The starting design is a 120-residue nanobody set against a fungal target, the Hypervirulence associated protein TUDOR domain-containing protein from leotiomyceta, or possibly one domain of it. Every structure and outcome here is a computed prediction, not a laboratory measurement.

Target sequence: MTEKNQPSSKQGEPIEEGDHVYTRIRGGRHEGDVERIVTTQDEAEEEGVKNPPKVIFTDQKGKRVAHNPGTLDITEEAEHGK

Starting nanobody: QVQLQESGGGLVQAGGSLRLSCAASGSTSNIHSMGWYRQAPGKQRELVAAITSKGSTRYANSVKGRFTISRDNAANTVYLQMNSLKPEDTAVYYCNVLSKLSEDEWDNYWGQGTQVTVSS

The predicted pose of the binder on its target:
């Protein structure tokens, strides 16, 4: 049994690299494919984020963003760009 | 706002060395991370090495001990010294710079890529 610090989405689903994730934020929304999941302080320092866990992806505007896992939804497909 | 100038790629025999350079210009005061990714044909882009403003380095396992990343803060320039090159290092190498926008958001800048080809 692997004891992995795999964070869960807002709906309680495990988040993995490659998942398409989406969140609503003030002034718009962020969505993209998960590039890295940061769960340790060492990983957080490497990425320059605070308070792991964080889910890192590149959003639709090309920005790299870090979000708390519990604020994210996992979508099967982002065909509507939502 | 940030422009990247890459150099140093080329063709080299296995066991040889190359040094990549990437100079950032423009709005450089908020640069957090500089480094390189690479992409071989038919493969996903992967991190090769990165260095943060605090000097912390990270390397892909496949290059540890052979590649060294370093940074000249005064010139906003990052270097990748690639030693003991192998054919599997053949790829387009892309400079990557992250410029901090806020606590959890960075502008992501990419170079145009430079080809590194290692022949056996």
């Amino acid at each position: 049994m692997t004891e992995k610090n795999q964070p869960s989405s807002k709906q309680g689903e495990p988040i993995e690299e490659g998942d398409h994730v989406y969140t609503r934020i003030r002034g718009g929304r962020h969505e993209g494919d998960v590039e890295r999941i940061v769960t340790t302080q060492d990983e957080a320092e490497e990425e320059g984020v605070k308070n792991p866990p964080k889910v890192i992806f590149t959003d639709q505007k090309g920005k790299r963003v870090a979000h708390n896992p519990g604020t994210l939804d996992i979508t099967e497909e982002a065909e509507h760009g939502k | 706002q940030v422009q990247l100038q890459e150099s140093g790629g080329g063709l080299v025999q296995a066991g040889g060395s190359l040094r990549l350079s990437c100079a950032a210009s423009g709005s450089t005061s908020n640069i957090h991370s500089m480094g390189w990714y690479r992409q071989a044909p038919g493969k996903q882009r992967e991190l090769v090495a990165a260095i943060t403003s605090k000097g912390s380095t990270r390397y892909a396992n496949s290059v540890k001990g052979r590649f060294t990343i370093s940074r000249d803060n005064a010139a906003n320039t990052v270097y990748l010294q690639m030693n003991s090159l192998k054919p599997e290092d053949t790829a387009v190498y892309y400079c990557n710079v992250l410029s901090k926008l806020s606590e959890d958001e960075w502008d992501n800048y990419w170079g145009q890529g430079t080809q590194v080809t290692v022949s056996s």

Numbering runs sequentially along each chain, without an antibody scheme. The binder's CDR3 lies along a target strand, where its Asp104 and Trp106 form backbone hydrogen bonds with the target's Ala66 and Arg64, respectively. From CDR2, Arg58 reaches the acidic Glu46 and Glu47 on a target helix.

How does affinity change with isoleucine in place of Leu98, alanine in place of Asp104 and phenylalanine in place of Asp107? These CDR3 residues respectively rest on the target's Arg64, pair with Ala66 and graze Lys63. Predicted affinity falls sharply. No reliable pose emerges, and no single edit can take the blame.

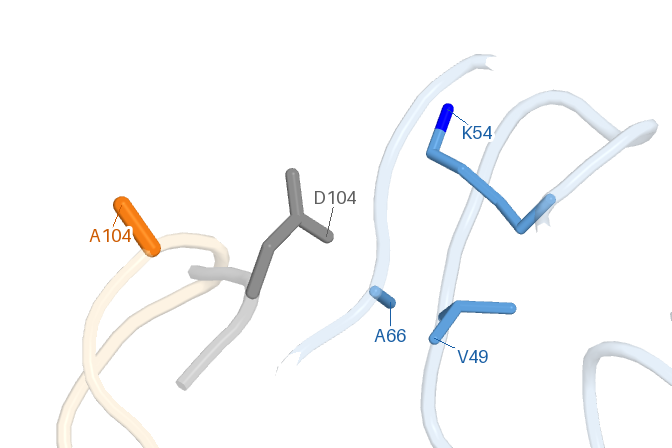
Alanine in place of Asp104 near target Val49, Lys54 and Ala66, with the old side chain gray, the new one orange and the target's residues blue. Throughout, dashed lines are the polar contacts of just the one model drawn; the description keeps to bonds found in a majority of the models.

Is the binder tighter or looser with aspartate in place of Thr52, a CDR2 residue that brushes the target's Glu46? Looser, by prediction, and its placement is uncertain. A negative charge beside an acidic helix may be repelled.

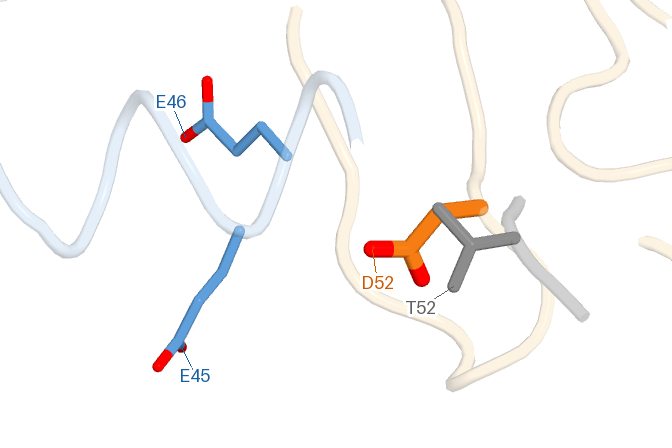
Aspartate in place of Thr52, near target Glu45 and Glu46.

Does affinity drop if aspartate in place of Thr52 comes with tyrosine in place of Asp104 and threonine in place of Trp106? Thr52 borders the target's Glu46, Asp104 pairs with its Ala66, and Trp106 covers its Val49, Arg64, Val65 and Ala66. Yes, predicted affinity drops steeply, with no dependable pose. Losing the broad indole ring plausibly hurts, though that edit is not isolated.

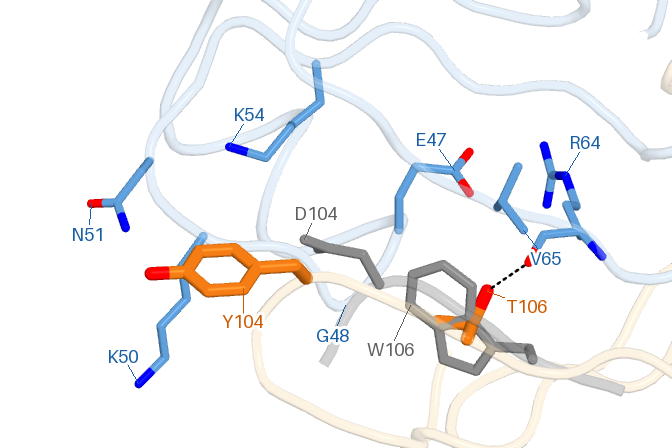
Threonine in place of Trp106 and tyrosine in place of Asp104, with target residues including Lys54, Arg64 and Val65.

Would you keep or cut phenylalanine in place of Asn108, which in CDR3 lightly meets the target's Thr58, Gly62 and Arg64? Cut it, since modelled binding is much worse. The pose is unresolved, but a rigid, nonpolar ring may fit badly in this polar spot.

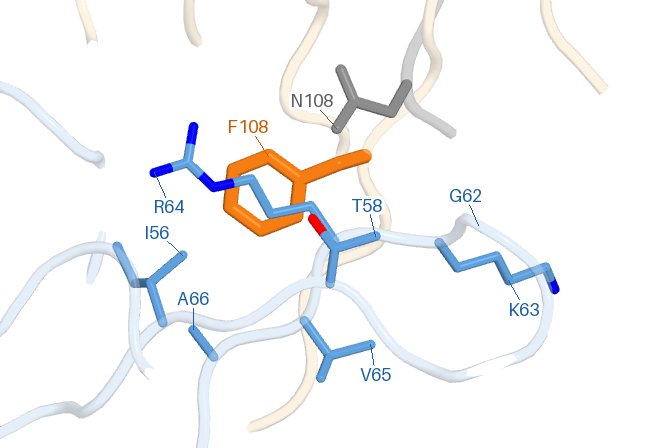
Phenylalanine in place of Asn108, with target residues including Thr58, Gly62 and Arg64.

Suppose we put lysine in place of Arg58, which forms salt bridges with the target's Glu46 and Glu47: what happens? Binding is expected to weaken, and the variant has no clear placement. Positive charge alone seems insufficient, perhaps because arginine's flat guanidinium group offers more reach and more hydrogen bonding.

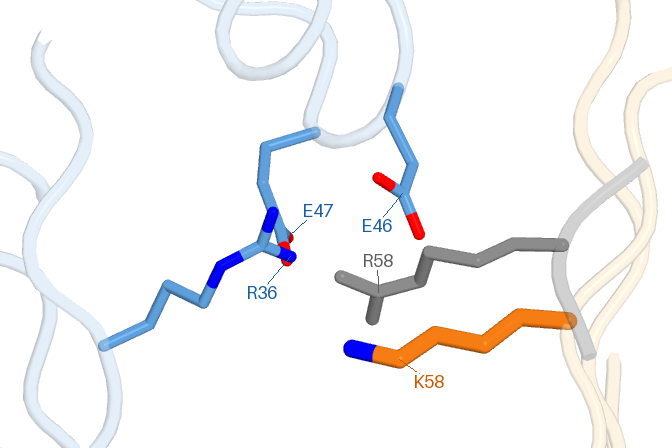
Lysine in place of Arg58, near target Arg36, Glu46 and Glu47.

What follows from threonine in place of Arg58, the partner of those same target glutamates? Predicted affinity falls a long way. There is no trustworthy pose to inspect, but a short, neutral side chain gives up both reach and charge, which may explain why it fares worse than lysine.

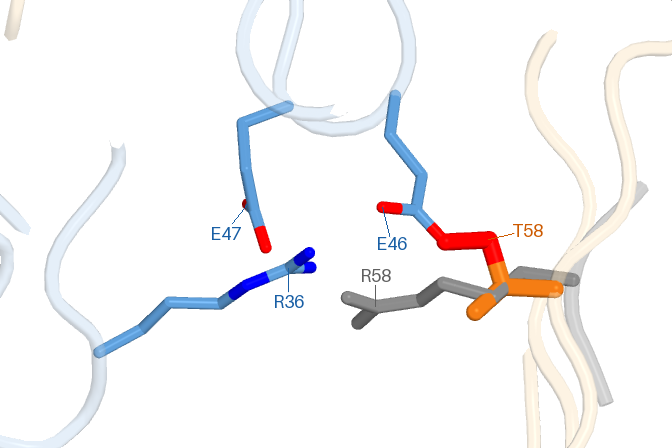
Threonine in place of Arg58, near target Arg36, Glu46 and Glu47.

Does arginine in place of Thr52, at the edge of the target's Glu46, make a tighter or a looser binder? The prediction is looser, with the pose in doubt. Since both charges do poorly here, the position may simply suit a small, neutral residue.

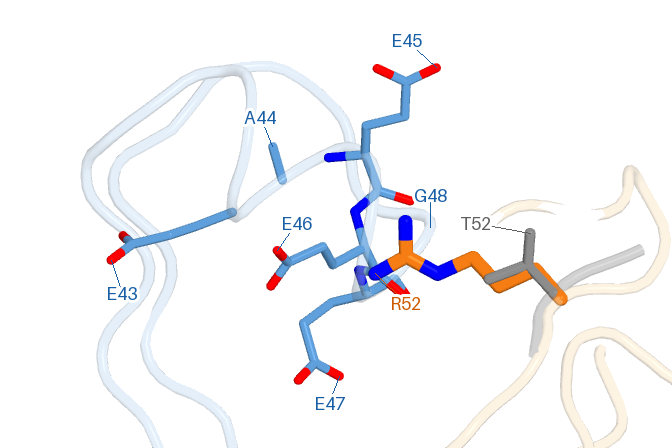
Arginine in place of Thr52, laid onto the earlier design's pose beside target Glu43 through Gly48.

Does arginine in place of Asn108, which skims the target's Thr58, Gly62 and Arg64, reduce affinity? No, computed affinity seems steady, and the starting design remains the best design so far. Arg108 forms a salt bridge with the target's Glu35 and a hydrogen bond to Thr58, but sits near the like charge of Arg64. Elsewhere, binder His32 gains a hydrogen bond to the target's Glu47 backbone, while binder Arg58 and Glu105 lose some packing. Gains and costs may cancel.

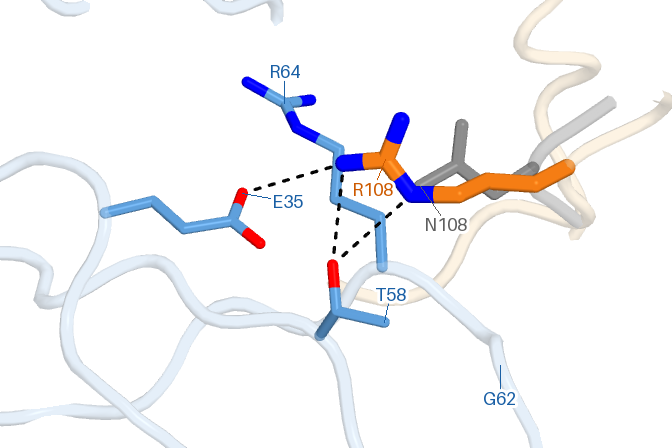
Arginine in place of Asn108, near target Glu35, Thr58, Gly62 and Arg64.

What is your call on asparagine in place of Asp104, which lies against the target's Ala66 and pairs with its backbone? Keep it: predicted binding improves, and this becomes the best design so far. Asn104 holds the same contacts, so they do not explain the gain. Small shifts nearby might contribute, as binder Asn108 bonds to the target's Gly62 backbone and binder Glu105 no longer sits close to the target's like-charged Asp59. Against that, Glu105 leaves the target's Val65, and binder Arg58 nears the target's Arg64.

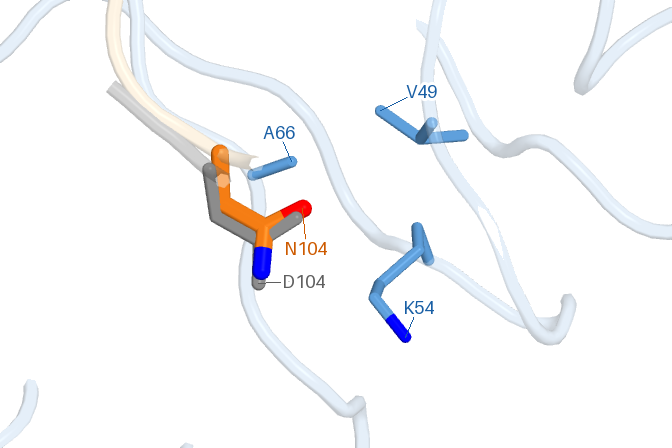
Asparagine in place of Asp104, near target Val49, Lys54 and Ala66.

What would happen with phenylalanine in place of His32, a CDR1 residue that now hydrogen-bonds to the backbone of the target's Glu46? Binding is predicted to improve, and the edit is carried forward with Asn104. Phe32 gives up the hydrogen bond and lies across the target's Glu46, Glu47 and Gly48. Glycine leaves the backbone accessible at the end of the helix, and covering it with a flat ring is probably worth more than the lost bond.

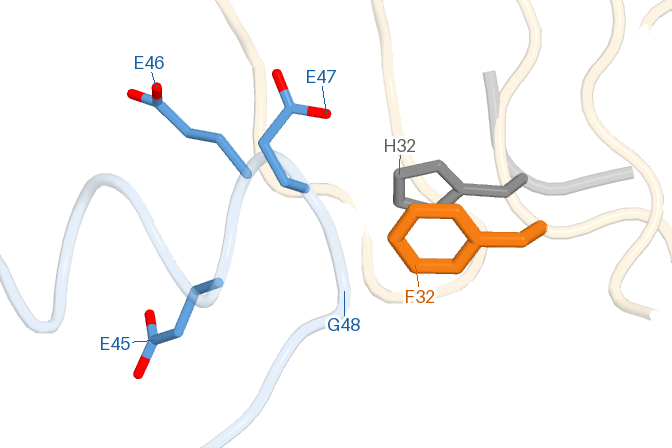
Phenylalanine in place of His32, near target Glu45, Glu46, Glu47 and Gly48.

How does affinity respond to valine in place of Leu98, which leans on the target's Arg64? Predicted affinity falls heavily. Val98 scarcely reaches Arg64, and a regained salt bridge from binder Arg58 to target Glu46 does not compensate. Arginine has a hydrocarbon stem that nonpolar groups can press against, and valine, a carbon shorter than leucine, seems too short to use it.

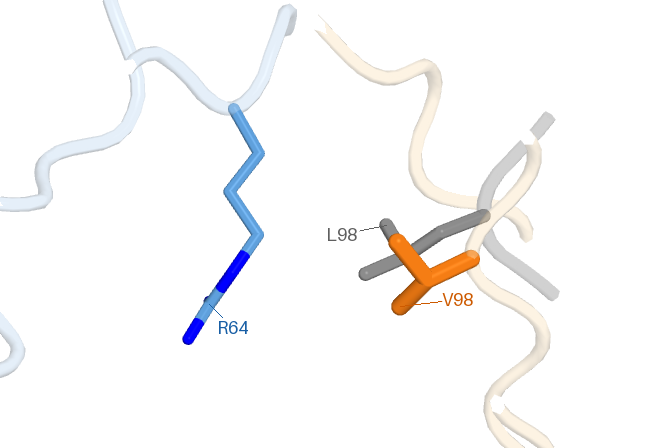
Valine in place of Leu98, near target Arg64.

Against the best design so far, is binding tighter or looser with glutamine in place of Asn108, which only flanks the target's Thr58, Gly62 and Arg64? Neither, as predicted affinity is about the same, and the edit is not adopted here. The longer Gln108 hydrogen-bonds to Thr58 and the Gly62 backbone. Such bonds replace bonds to water, so their net value may be small.

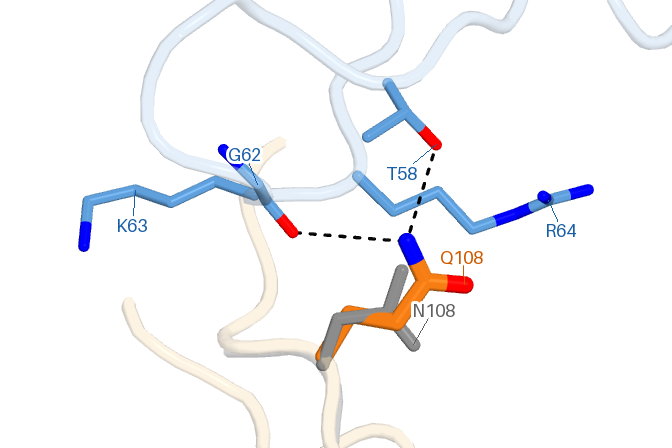
Glutamine in place of Asn108, near target Thr58, Gly62, Lys63 and Arg64.

Does affinity suffer with tryptophan in place of Arg58, which now lies against the target's Arg36 and Glu46 and forms a salt bridge with Glu47? Yes, computed affinity decreases greatly. Trp58 finds no lasting contact, and binder Thr52 loses its touch on Glu46. Bulk apparently cannot stand in for a flexible, charged side chain.

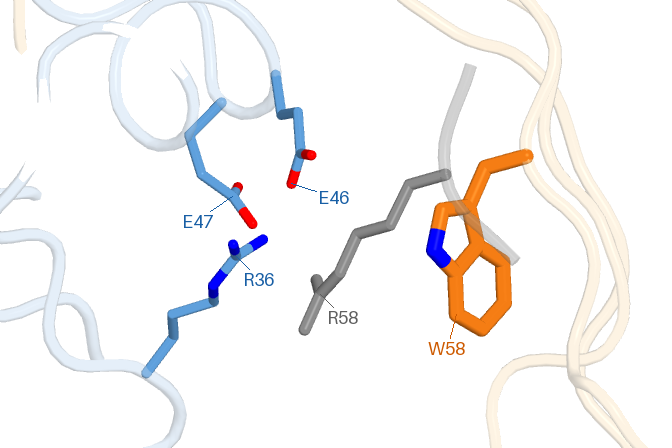
Tryptophan in place of Arg58, near target Arg36, Glu46 and Glu47.

Would you keep or cut a variant with isoleucine in place of Ser56, arginine in place of Lys100 and glutamine in place of Asn108? The old contacts are all faint: CDR2's Ser56 with the target's Glu46, CDR3's Lys100 with its Gly48, and Asn108 with its Thr58, Gly62 and Arg64. Keep it, because modelled binding improves, and all three edits enter the best design so far. Ile56 settles against the target's Glu45 and Glu46, Arg100 hydrogen-bonds to the Gly48 backbone, and Gln108 bonds to Thr58 and the Gly62 backbone. Glutamine alone changes little, which suggests a role for the other edits, but their shares cannot be separated.

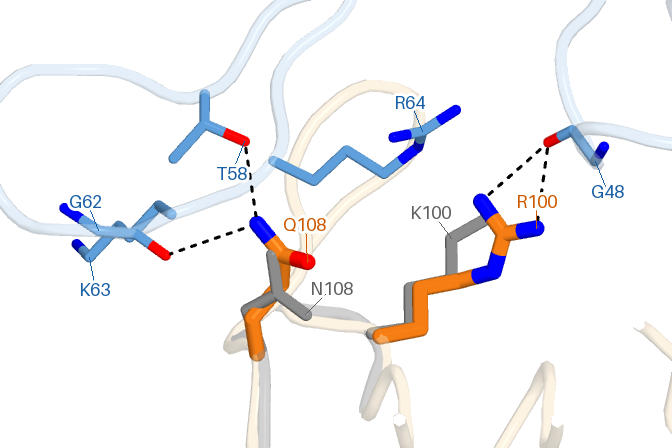
Glutamine in place of Asn108 and arginine in place of Lys100, near target Gly48, Thr58, Gly62, Lys63 and Arg64.

Suppose proline goes in place of Leu101, the CDR3 residue resting on the target's Lys63: what then? Binding is expected to weaken severely. Pro101 keeps no stable contact with the target. Lost packing on the lysine's stem is a likely cause, and proline's constrained backbone may also distort the loop.

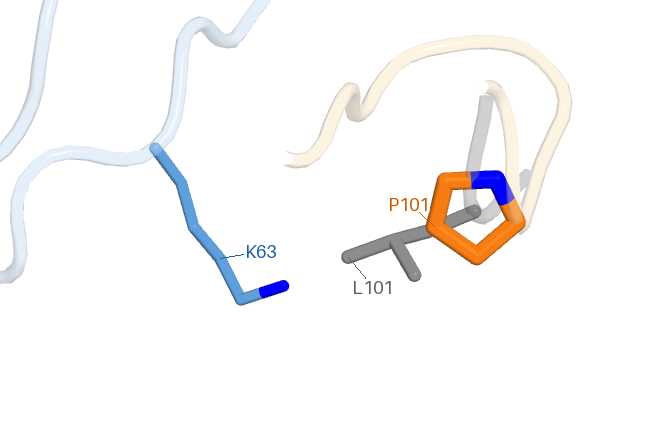
Proline in place of Leu101, near target Lys63.

Where does affinity go with leucine in place of Phe32, valine in place of Ile56 and phenylalanine in place of Leu101? At this stage Phe32 covers the target's Glu47 and Gly48, Ile56 its Glu45 and Glu46, and Leu101 its Lys63. Predicted affinity falls far. Leu32 and Phe101 merely graze their partners, and Val56 holds only Glu46, although binder Glu105 regains the target's Val65. Thinner packing across all three loops probably adds up, with no one edit singled out.

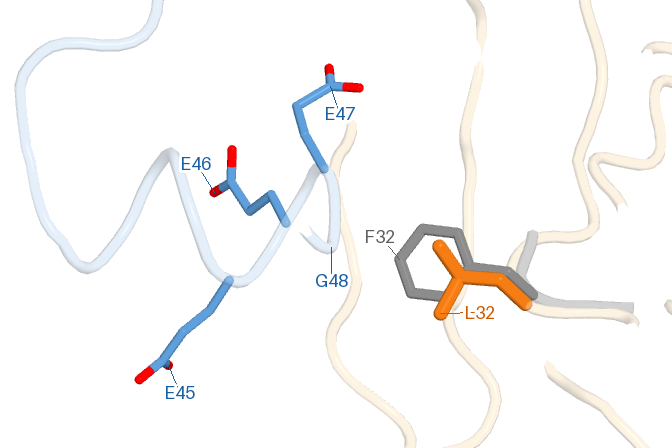
Leucine in place of Phe32, near target Glu45, Glu46, Glu47 and Gly48.

Is the binder tighter or looser with leucine in place of Phe32, tyrosine in place of Thr57 and tyrosine in place of Asn104? Phe32 sits on the target's Glu47 and Gly48, CDR2's Thr57 brushes its Glu46, and Asn104 pairs with its Ala66. It is predicted to be looser. Leu32 again makes little contact, and Tyr57 stays marginal. Tyr104 keeps the backbone bond and adds packing on the target's Lys54, while binder Glu105 again nears the target's Asp59. Losing the ring at position 32 is a plausible cost, though it is not tested alone.

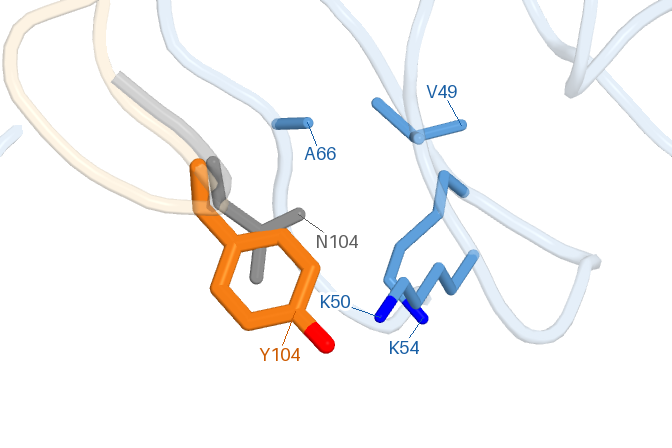
Tyrosine in place of Asn104, near target Val49, Lys50, Lys54 and Ala66.

Does restoring aspartate in place of Asn104, the partner of the target's Ala66, reduce affinity? No, predicted affinity seems steady, and Asn104 stays. Asp104 keeps the backbone bond and the packing, and now adds a salt bridge with the target's Lys54. Asparagine's earlier advantage may therefore depend on the surrounding design.

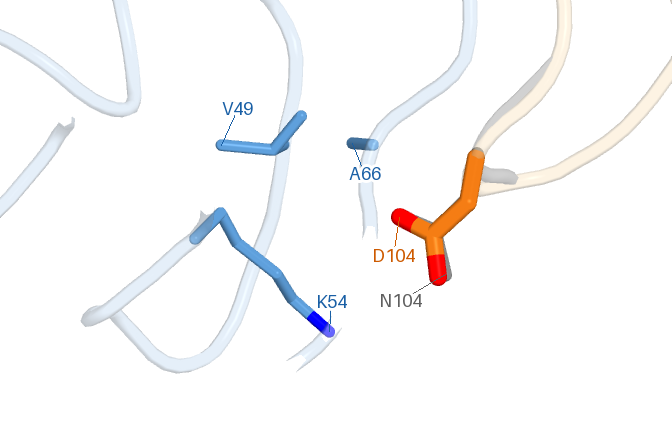
Aspartate in place of Asn104, near target Val49, Lys54 and Ala66.

The best design overall carries Phe32, Ile56, Arg100, Asn104 and Gln108. It is predicted to bind far better than the start, with a confidently modelled interface.

Final nanobody: QVQLQESGGGLVQAGGSLRLSCAASGSTSNIFSMGWYRQAPGKQRELVAAITSKGITRYANSVKGRFTISRDNAANTVYLQMNSLKPEDTAVYYCNVLSRLSENEWDQYWGQGTQVTVSS

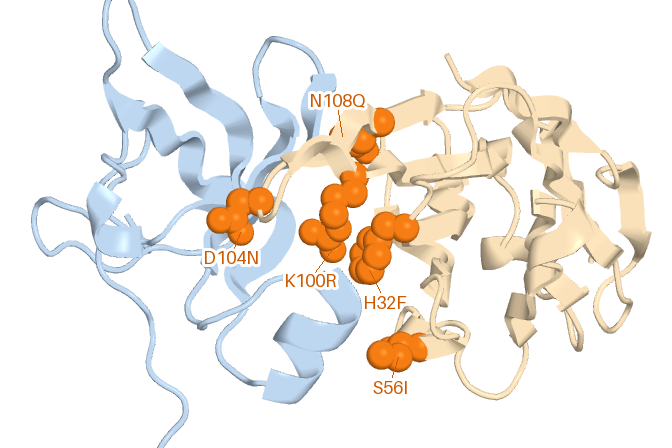
The whole final complex, with the target pale blue, the binder pale orange and the side chains that differ from the start as orange spheres.

For this target, the predictions favor a CDR3 that pairs backbone to backbone with the target's Arg64 and Ala66, with the binder's Trp106 spread over that strand and its Leu98 and Leu101 against the target's Arg64 and Lys63. Binder position 104 accepts asparagine or aspartate in the final setting, and position 108 tolerates several polar side chains. Around the target's acidic helix, they favor arginine at binder position 58, phenylalanine at 32 and the small, neutral threonine at 52, with Ile56 and Arg100 supported as part of a combined change. They disfavor charge at 52, lysine, threonine or tryptophan at 58, a shorter side chain at 98, proline at 101 and phenylalanine at 108. Although this target surface is highly charged, added salt bridges bring no clear predicted gain, while close packing on its side chains and backbone repeatedly goes with better modelled binding.